Scientist: The starting design is a 91-residue minibinder: MSERDRRYNALSAEEKQKAAHKAIRSAVKAVKTAKKPSFRDFKKKIRKLIPANPELLKQLKEFYKKQLKERRRRNGEDEDEDEDEDEDEDE

Its target is a cytochrome c family protein from Gemmatimonadaceae, possibly a single domain of it: MRTTLALLLLVAAPLHAQHHHADTAFASMQARGKTAMGVDQYASSHRFDTLADGGRIALVSGRDDSAAVAAIRTHFRTIAAAFARGDFATPGFVHDGPVPGTRVMAEKRSAITYEARDLPRGGELRIRTGDPEARKAIAEFLAFQRREHRSGGRRDD

Predicted structure:
């Protein structure tokens, strides 16, 4: 008697769908990022630095464009206030889903400071904490952001 | 501040992110399926999801408009008519 061959074809089909959606997902994320920040990330320097006491998000326009610079600075002031009250809906909008580290960052928000600072042609968000679990969550958040944006930034600074 | 606003503000970080995800899916679906899409109709639907976050509502408005513009490019539709339909009085 002959044994029946198992159905292995179904496993490959879900993998192909995931790969196709990943390419579309990045383009969609970049479009939502432009909406949230008011600038084209392809025309800007975007950095996510993990630091010993927290981290830093920086965005600098590649052009001397005063409207783009004002939009960047407004964005950082807005998210500084939102993150301080534990509201990470903007990252959720940009990435269209859960954002690693934000649960702990919201829970420990009294131990974290967020400061919007101006830079030449842009701005930054400086994130500081003395709490080791908050610092780990901030590092997870920034690492996720670097991967999703395909951006630079220090991993263990 | 309304009762709906208080409920939103009390959500966890994860729950607020889920609300943003649902609003994005709703925008994509509305643009894809509506014969004459309108942000006004979409806004009524999503105010129940994100009532106390005017910055997110603004982001969703711009996202919706981009989705609609992309639909029109794919379908060869008249883009002048849609850009004149913006009746955003809540900003």
């Amino acid at each position: 008697m002959r044994t029946t061959l198992a159905l292995l074809l179904l496993v490959a089909a879900p993998l192909h769908a995931q790969h196709h959606h990943a390419d579309t997902a990045f383009a969609s994320m970049q479009a939502r990022g432009k909406t949230a920040m008011g600038v084209d990330q392809y025309a800007s320097s975007h950095r996510f630095d993990t630091l010993a006491d927290g981290g830093r998000i920086a965005l600098v326009s590649g052009r001397d464009d005063s409207a783009a610079v004002a939009a960047i600075r407004t964005h950082f002031r807005t998210i500084a206030a939102a993150f301080a009250r534990g509201d990470f809906a903007t990252p959720g909008f940009v990435h269209d889903g859960p954002v690693p580290g934000t649960r702990v960052m919201a829970e420990k928000r009294s131990a974290i400071t967020y400061e919007a600072r101006d830079l030449p042609r842009g701005g930054e968000l400086r994130i500081r904490t003395g709490d080791p679990e908050a610092r780990k969550a901030i590092a997870e958040f920034l690492a996720f952001q670097r991967r999703e944006h395909r951006s630079g930034g220090r991993r263990d600074d | 501040m309304s009762e709906r606003d208080r409920r939103y503000n009390a959500l966890s970080a994860e729950e607020k992110q889920k609300a943003a995800h649902k609003a994005i899916r709703s925008a994509v679906k509305a643009v894809k399926t509506a014969k004459k899409p309108s942000f006004r109709d979409f806004k009524k639907k999503i105010r129940k999801l994100i009532p106390a976050n005017p910055e997110l509502l603004k982001q969703l408005k711009e996202f919706y408009k981009k989705q609609l513009k992309e639909r029109r490019r794919r379908n060869g539709e008249d883009e002048d008519e849609d850009e004149d339909e913006d009746e955003d009085e809540d900003e």

How does the binder sit?

Colleague: Mainly on two helices. From helix 2, Gln17 hydrogen-bonds to target Thr102 and the backbone of Phe88 and Val99, His21 bonds to target Asp96, and Ile24 rests on target Arg32, Phe93 and Asp96. Helix 4 lies against target Thr35, Ala36 and Phe93. All structures and binding effects here are computed predictions, not experimental findings.

Scientist: Up, down or flat: how does L49I affect binding?

Colleague: Down, as predicted against the parent sequence, meaning the best design so far. Binder Leu49, in helix 3, has no lasting contact with the target, yet the mutant has no reliable pose. Contacts don't explain that, though isoleucine's branch near the backbone might disturb the binder's own packing.

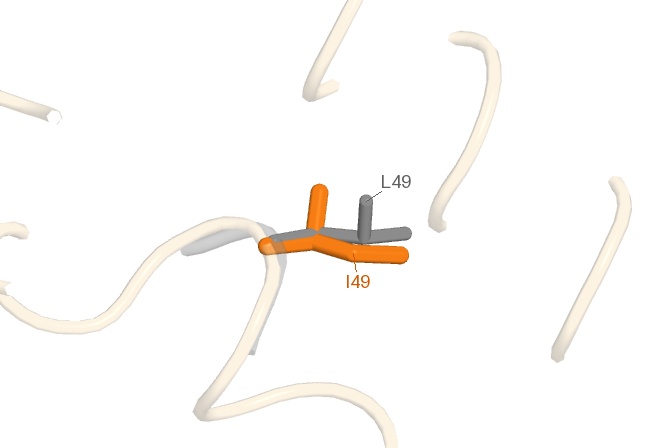
L49I, with the old side chain gray and the new one orange; target residues, blue in these close-ups, are too distant to appear. In every panel, a dashed line is a polar contact in that particular model; the text counts only contacts that most of the models share.

Scientist: Is F63D an upgrade?

Colleague: No, a large predicted downgrade. Binder Phe63, in helix 4, lies against target Arg32 and Phe93, and with aspartate the model cannot place the binder confidently. A short, charged side chain probably cannot replace a ring that covers nonpolar surface.

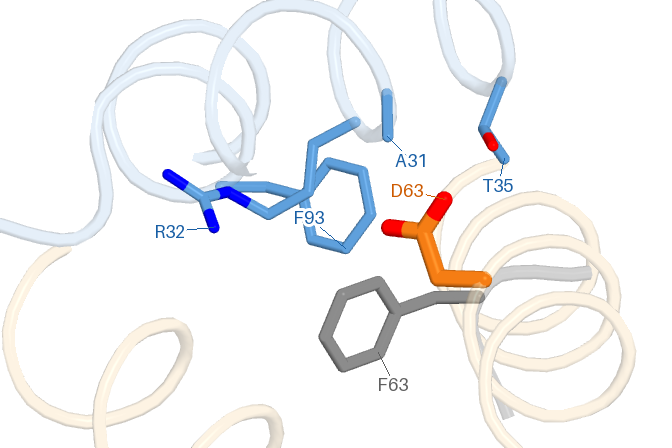
F63D laid onto the parent's pose, with target Ala31, Arg32, Thr35 and Phe93.

Scientist: Verdict on Y8F?

Colleague: Strongly detrimental, by prediction. Binder Tyr8, in helix 1, only grazes target Asp87 and Ala89, but the mutant's placement becomes uncertain. The substitution removes just a hydroxyl, which suggests that a polar tip beside the aspartate matters more than the light contact implies.

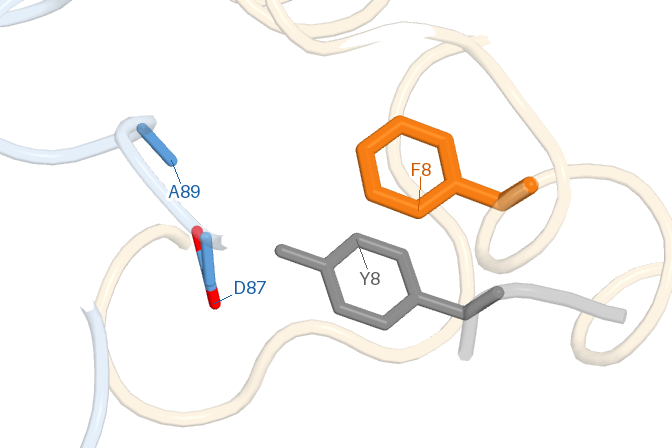
Y8F beside target Asp87 and Ala89.

Scientist: Is N53S likely to harm binding?

Colleague: Yes, it is predicted to be harmful. Binder Asn53, in the loop before helix 4, hydrogen-bonds to target Asp87, whereas the mutant has no dependable pose. Serine can donate a hydrogen bond too, but may be too short to reach.

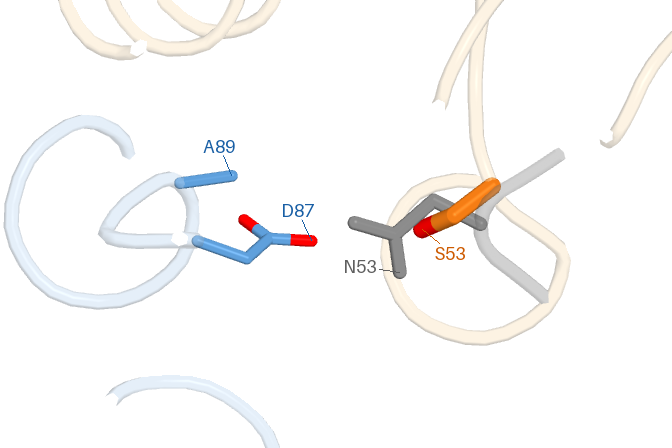
N53S near target Asp87 and Ala89.

Scientist: Does A13T send binding up, down or leave it flat?

Colleague: Down, in the model. Binder Ala13, in helix 2, sits against target Thr102, and no convincing arrangement emerges with threonine. Its branched side chain may crowd that spot, and it suits a helix less well.

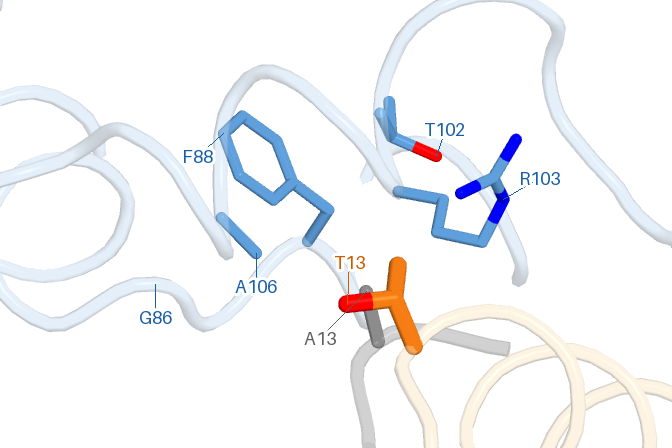
A13T among target Gly86, Phe88, Thr102, Arg103 and Ala106.

Scientist: Would L56V be an upgrade?

Colleague: No, the computed downgrade is large. Binder Leu56, in helix 4, touches the ring of target Phe93, and the valine mutant finds no trustworthy fit. Both residues are hydrophobic, so leucine's longer reach or stronger helix preference is probably what counts.

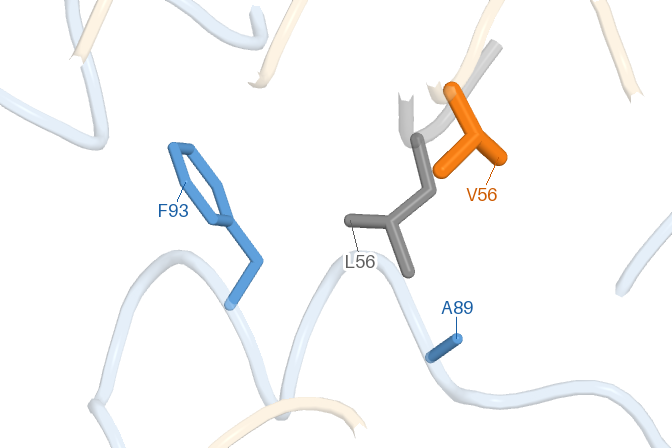
L56V laid onto the parent's pose, with target Ala89 and Phe93.

Scientist: What is the verdict on Q17F, R25W and Q59N together?

Colleague: Predicted to be very detrimental. In the parent sequence, Gln17 makes its hydrogen bonds while nestling against target Gly92 and Val99. Binder Gln59 rests on target Ala36 and Phe93, and binder Arg25 has no regular partner on the target. The mutant cannot be positioned with confidence. Losing the amide at 17 is a plausible cause, but the three effects can't be separated.

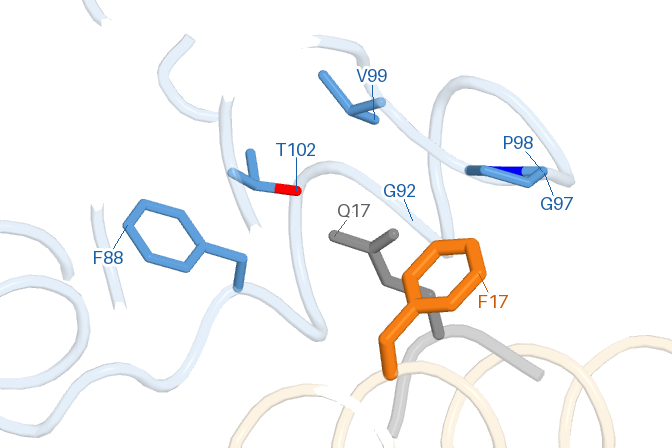
Q17F with target Phe88, Gly92, Gly97, Pro98, Val99 and Thr102.

Scientist: Is L60P likely to be harmful?

Colleague: Yes, severely so in the prediction. Binder Leu60 also leans on target Phe93, and proline leaves the pose unresolved. Proline lacks the backbone NH that a helix needs, so it probably distorts helix 4 as well as removing leucine's bulk.

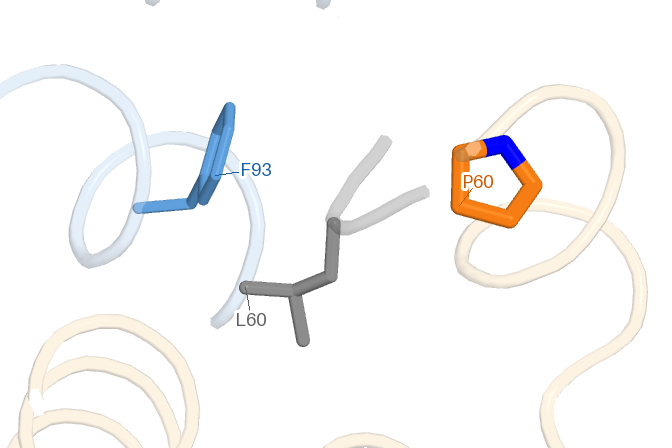
L60P laid onto the parent's pose, with target Phe93.

Scientist: Up, down or flat for A13G?

Colleague: Far down, the model says, with no settled pose. Glycine removes the methyl that meets target Thr102 and makes a helix more flexible. Since threonine also loses, I infer that this position needs a small side chain that supports the helix.

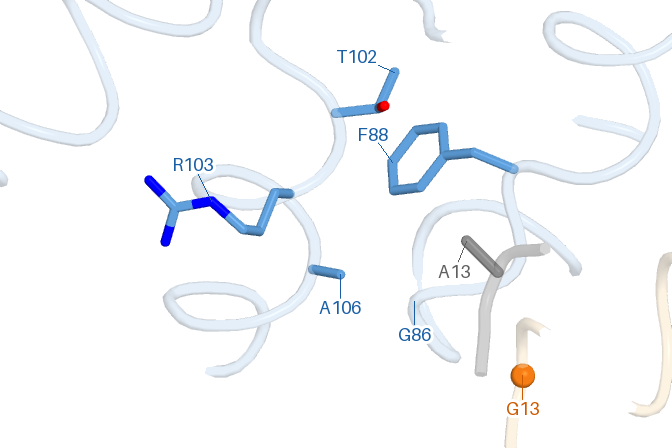
A13G among target Gly86, Phe88, Thr102, Arg103 and Ala106.

Scientist: Is Q17W an upgrade?

Colleague: No, a steep predicted downgrade, and the binder's position becomes unclear. Glutamine's slim amide both donates and accepts hydrogen bonds, which suits the target backbone at Phe88 and Val99 and the nearby Thr102. Tryptophan probably can neither fit there nor reproduce those bonds. This time position 17 changes alone, so the loss belongs to it.

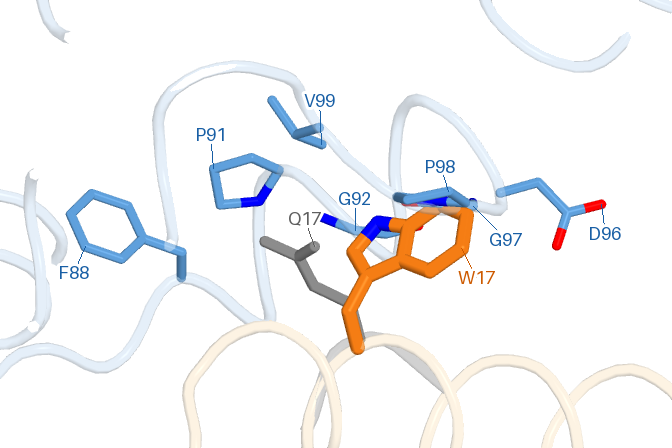
Q17W laid onto the parent's pose, with target residues including Phe88, Gly92, Asp96 and Val99.

Scientist: Your verdict on F63L?

Colleague: Detrimental in the model, though less so than aspartate. The mutant again lacks a credible pose. Leucine keeps the hydrophobic character, but a broad, flat ring seems better suited to lying against target Arg32 and Phe93.

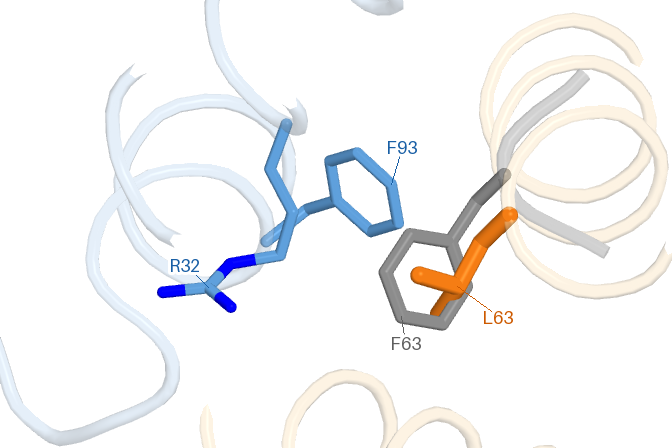
F63L beside target Arg32 and Phe93.

Scientist: Is R25Q likely to hurt binding?

Colleague: No, it is predicted to be beneficial, and this mutant becomes the parent sequence. Neither arginine nor glutamine at this helix 2 position holds a contact with the target, so contacts don't explain the gain. Removing a positive charge from a very basic stretch might steady the helix.

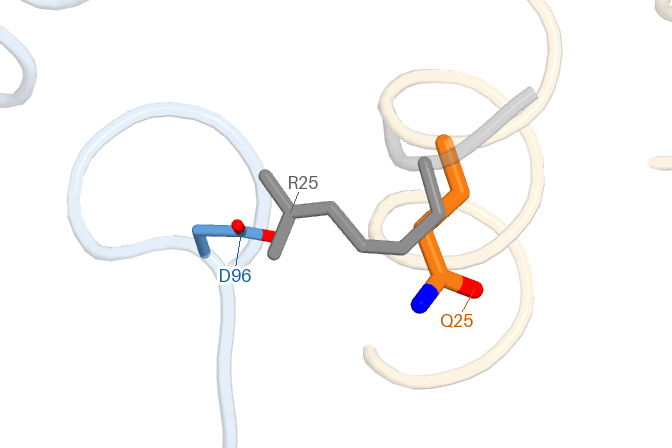
R25Q with target Asp96.

Scientist: Up, down or flat with N53D, F63Q and K66F combined?

Colleague: Predicted binding goes down, and the binder adopts a different pose. Binder Asp53 lacks the asparagine's bond to target Asp87, perhaps because like charges repel. Binder Gln63 still touches target Phe93 and hydrogen-bonds to its backbone and to Asp96, but leaves Arg32. Binder Lys66 had bonded to target Thr35, while Phe66 only brushes Asp96. New hydrogen bonds thus don't guarantee a gain, though no single substitution can be blamed.

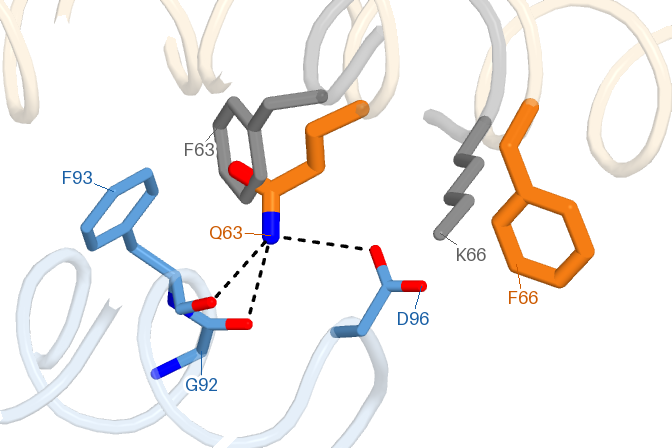
F63Q and K66F, with the parent laid onto the new pose, near target Gly92, Phe93 and Asp96.

Scientist: Are F39Y, D41N and E62K together an upgrade?

Colleague: Yes, a predicted upgrade, and all three join R25Q in the parent sequence. Binder positions 39 and 41, in helix 3, make no persistent target contact before or after. In helix 4, Lys62 rests on target Thr35 as Glu62 did, so that contact appears to tolerate either charge. The contacts don't account for the improvement, and I can't credit any one substitution.

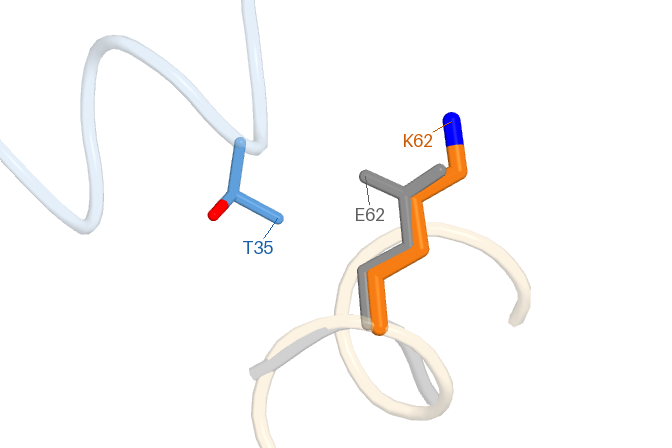
E62K, with the parent laid onto the new pose, beside target Thr35.

Scientist: Verdict on Y8R, A52Q and R74T?

Colleague: Detrimental, as computed. Binder Arg8 loses the tyrosine's light touch on target Asp87 and Ala89, while binder positions 52 and 74 stay without regular contacts. The pose shifts: binder Glu14 and Lys18 reach target Thr74, and Gln17 meets target Met37, but binder Leu56 and Leu60 come off Phe93. That looks like a poor trade, though which substitution drives it is unclear.

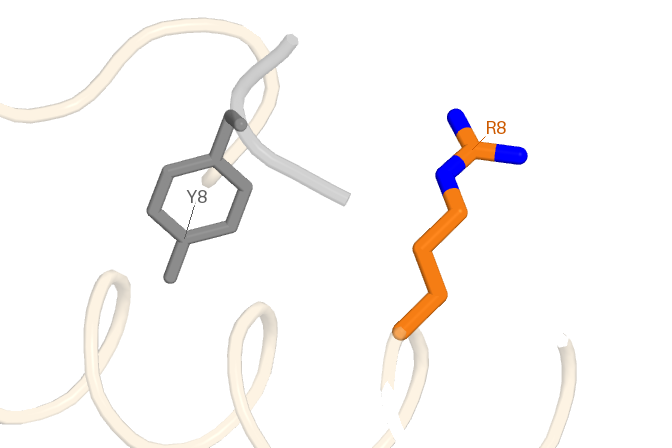
Y8R, with the parent laid onto the new pose and no target residue close enough to draw.

Scientist: Are A13L, Q59L and R74Q likely to be harmful?

Colleague: Yes, the predicted harm is large, and the pose moves. Binder Ala13 lightly touched target Phe88, Thr102, Arg103 and Ala106, whereas Leu13 lands on target Gly38, Ala67 and Ala71. Binder Gln59 lay on target Thr35 and Ala36, and Leu59 lies on Arg32, Thr35 and Phe93. Binder position 74 still has no stable partner. Binder Glu14, Gln17 and Phe63 pick up target Thr74, Met37 and Gly92, respectively. Leucine may be too big for alanine's site, but this mutant doesn't isolate that.

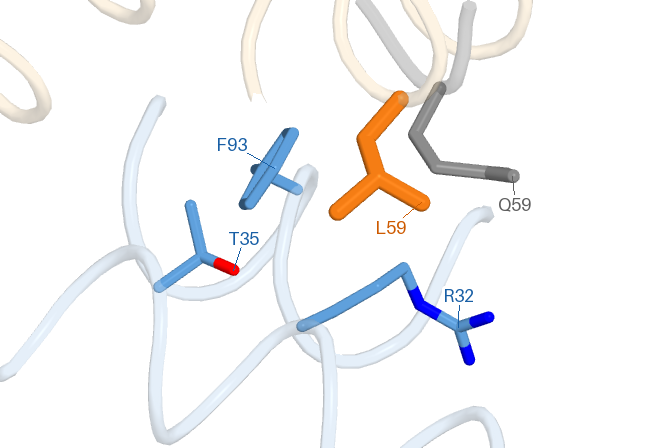
Q59L, with the parent laid onto the new pose, near target Arg32, Thr35 and Phe93.

Scientist: Up, down or flat for K18E?

Colleague: Up, by prediction, so it is kept. Neither lysine nor glutamate at this helix 2 position engages the target consistently, leaving the gain unexplained by contacts. Glutamate might stabilize the helix by pairing with the binder's own Lys22, one turn away. Less positive charge is no general rule, though, since the retained trio of substitutions adds some.

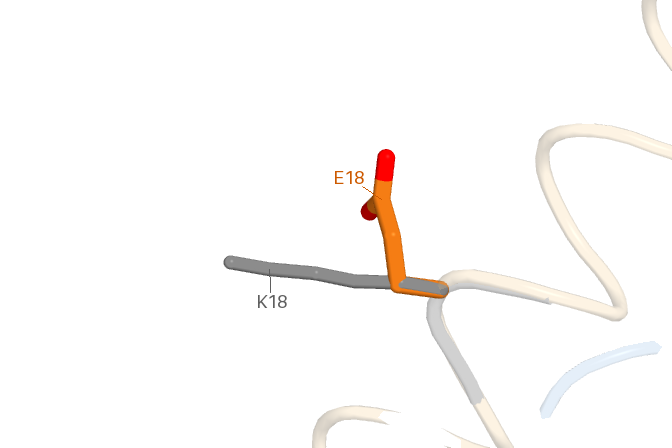
K18E, with no target residue near enough to be shown.

Scientist: Which design is best overall?

Colleague: The one carrying K18E, R25Q, F39Y, D41N and E62K: MSERDRRYNALSAEEKQEAAHKAIQSAVKAVKTAKKPSYRNFKKKIRKLIPANPELLKQLKKFYKKQLKERRRRNGEDEDEDEDEDEDEDE

It is predicted to bind far better than the start, and its modelled interface is confident. Binder Tyr8 now hydrogen-bonds to target Asp87, binder Glu14 forms a salt bridge with target Arg103, and binder Gln59 bonds to the backbone of target Ala36.

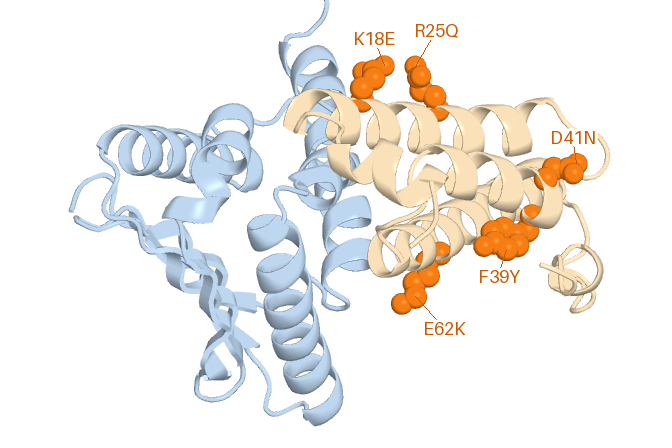
The final complex, with the target pale blue, the binder pale orange and side chains that differ from the start as orange spheres.

Scientist: So what does this target want from a binder?

Colleague: The predictions favor a hydrophobic cluster around target Phe93, built from binder Ala20, Ile24, Leu56, Leu60 and Phe63, with leucine's reach at 56 and an aromatic ring at 63. They favor glutamine at binder position 17 for the target's backbone and Thr102, with a small alanine at 13. Target Asp87 suits hydrogen-bond donors, here Tyr8 and Asn53, while binder His21 and Glu14 serve target Asp96 and Arg103.

They disfavor shrinking the hydrophobic side chains, putting a bulky ring at 17, removing the hydroxyl at 8, and placing glycine or proline in the contacting helices. The predicted gains come from substitutions at the rim or away from the target that leave the central contacts in place, although Leu49 shows that a position without contacts can still be sensitive.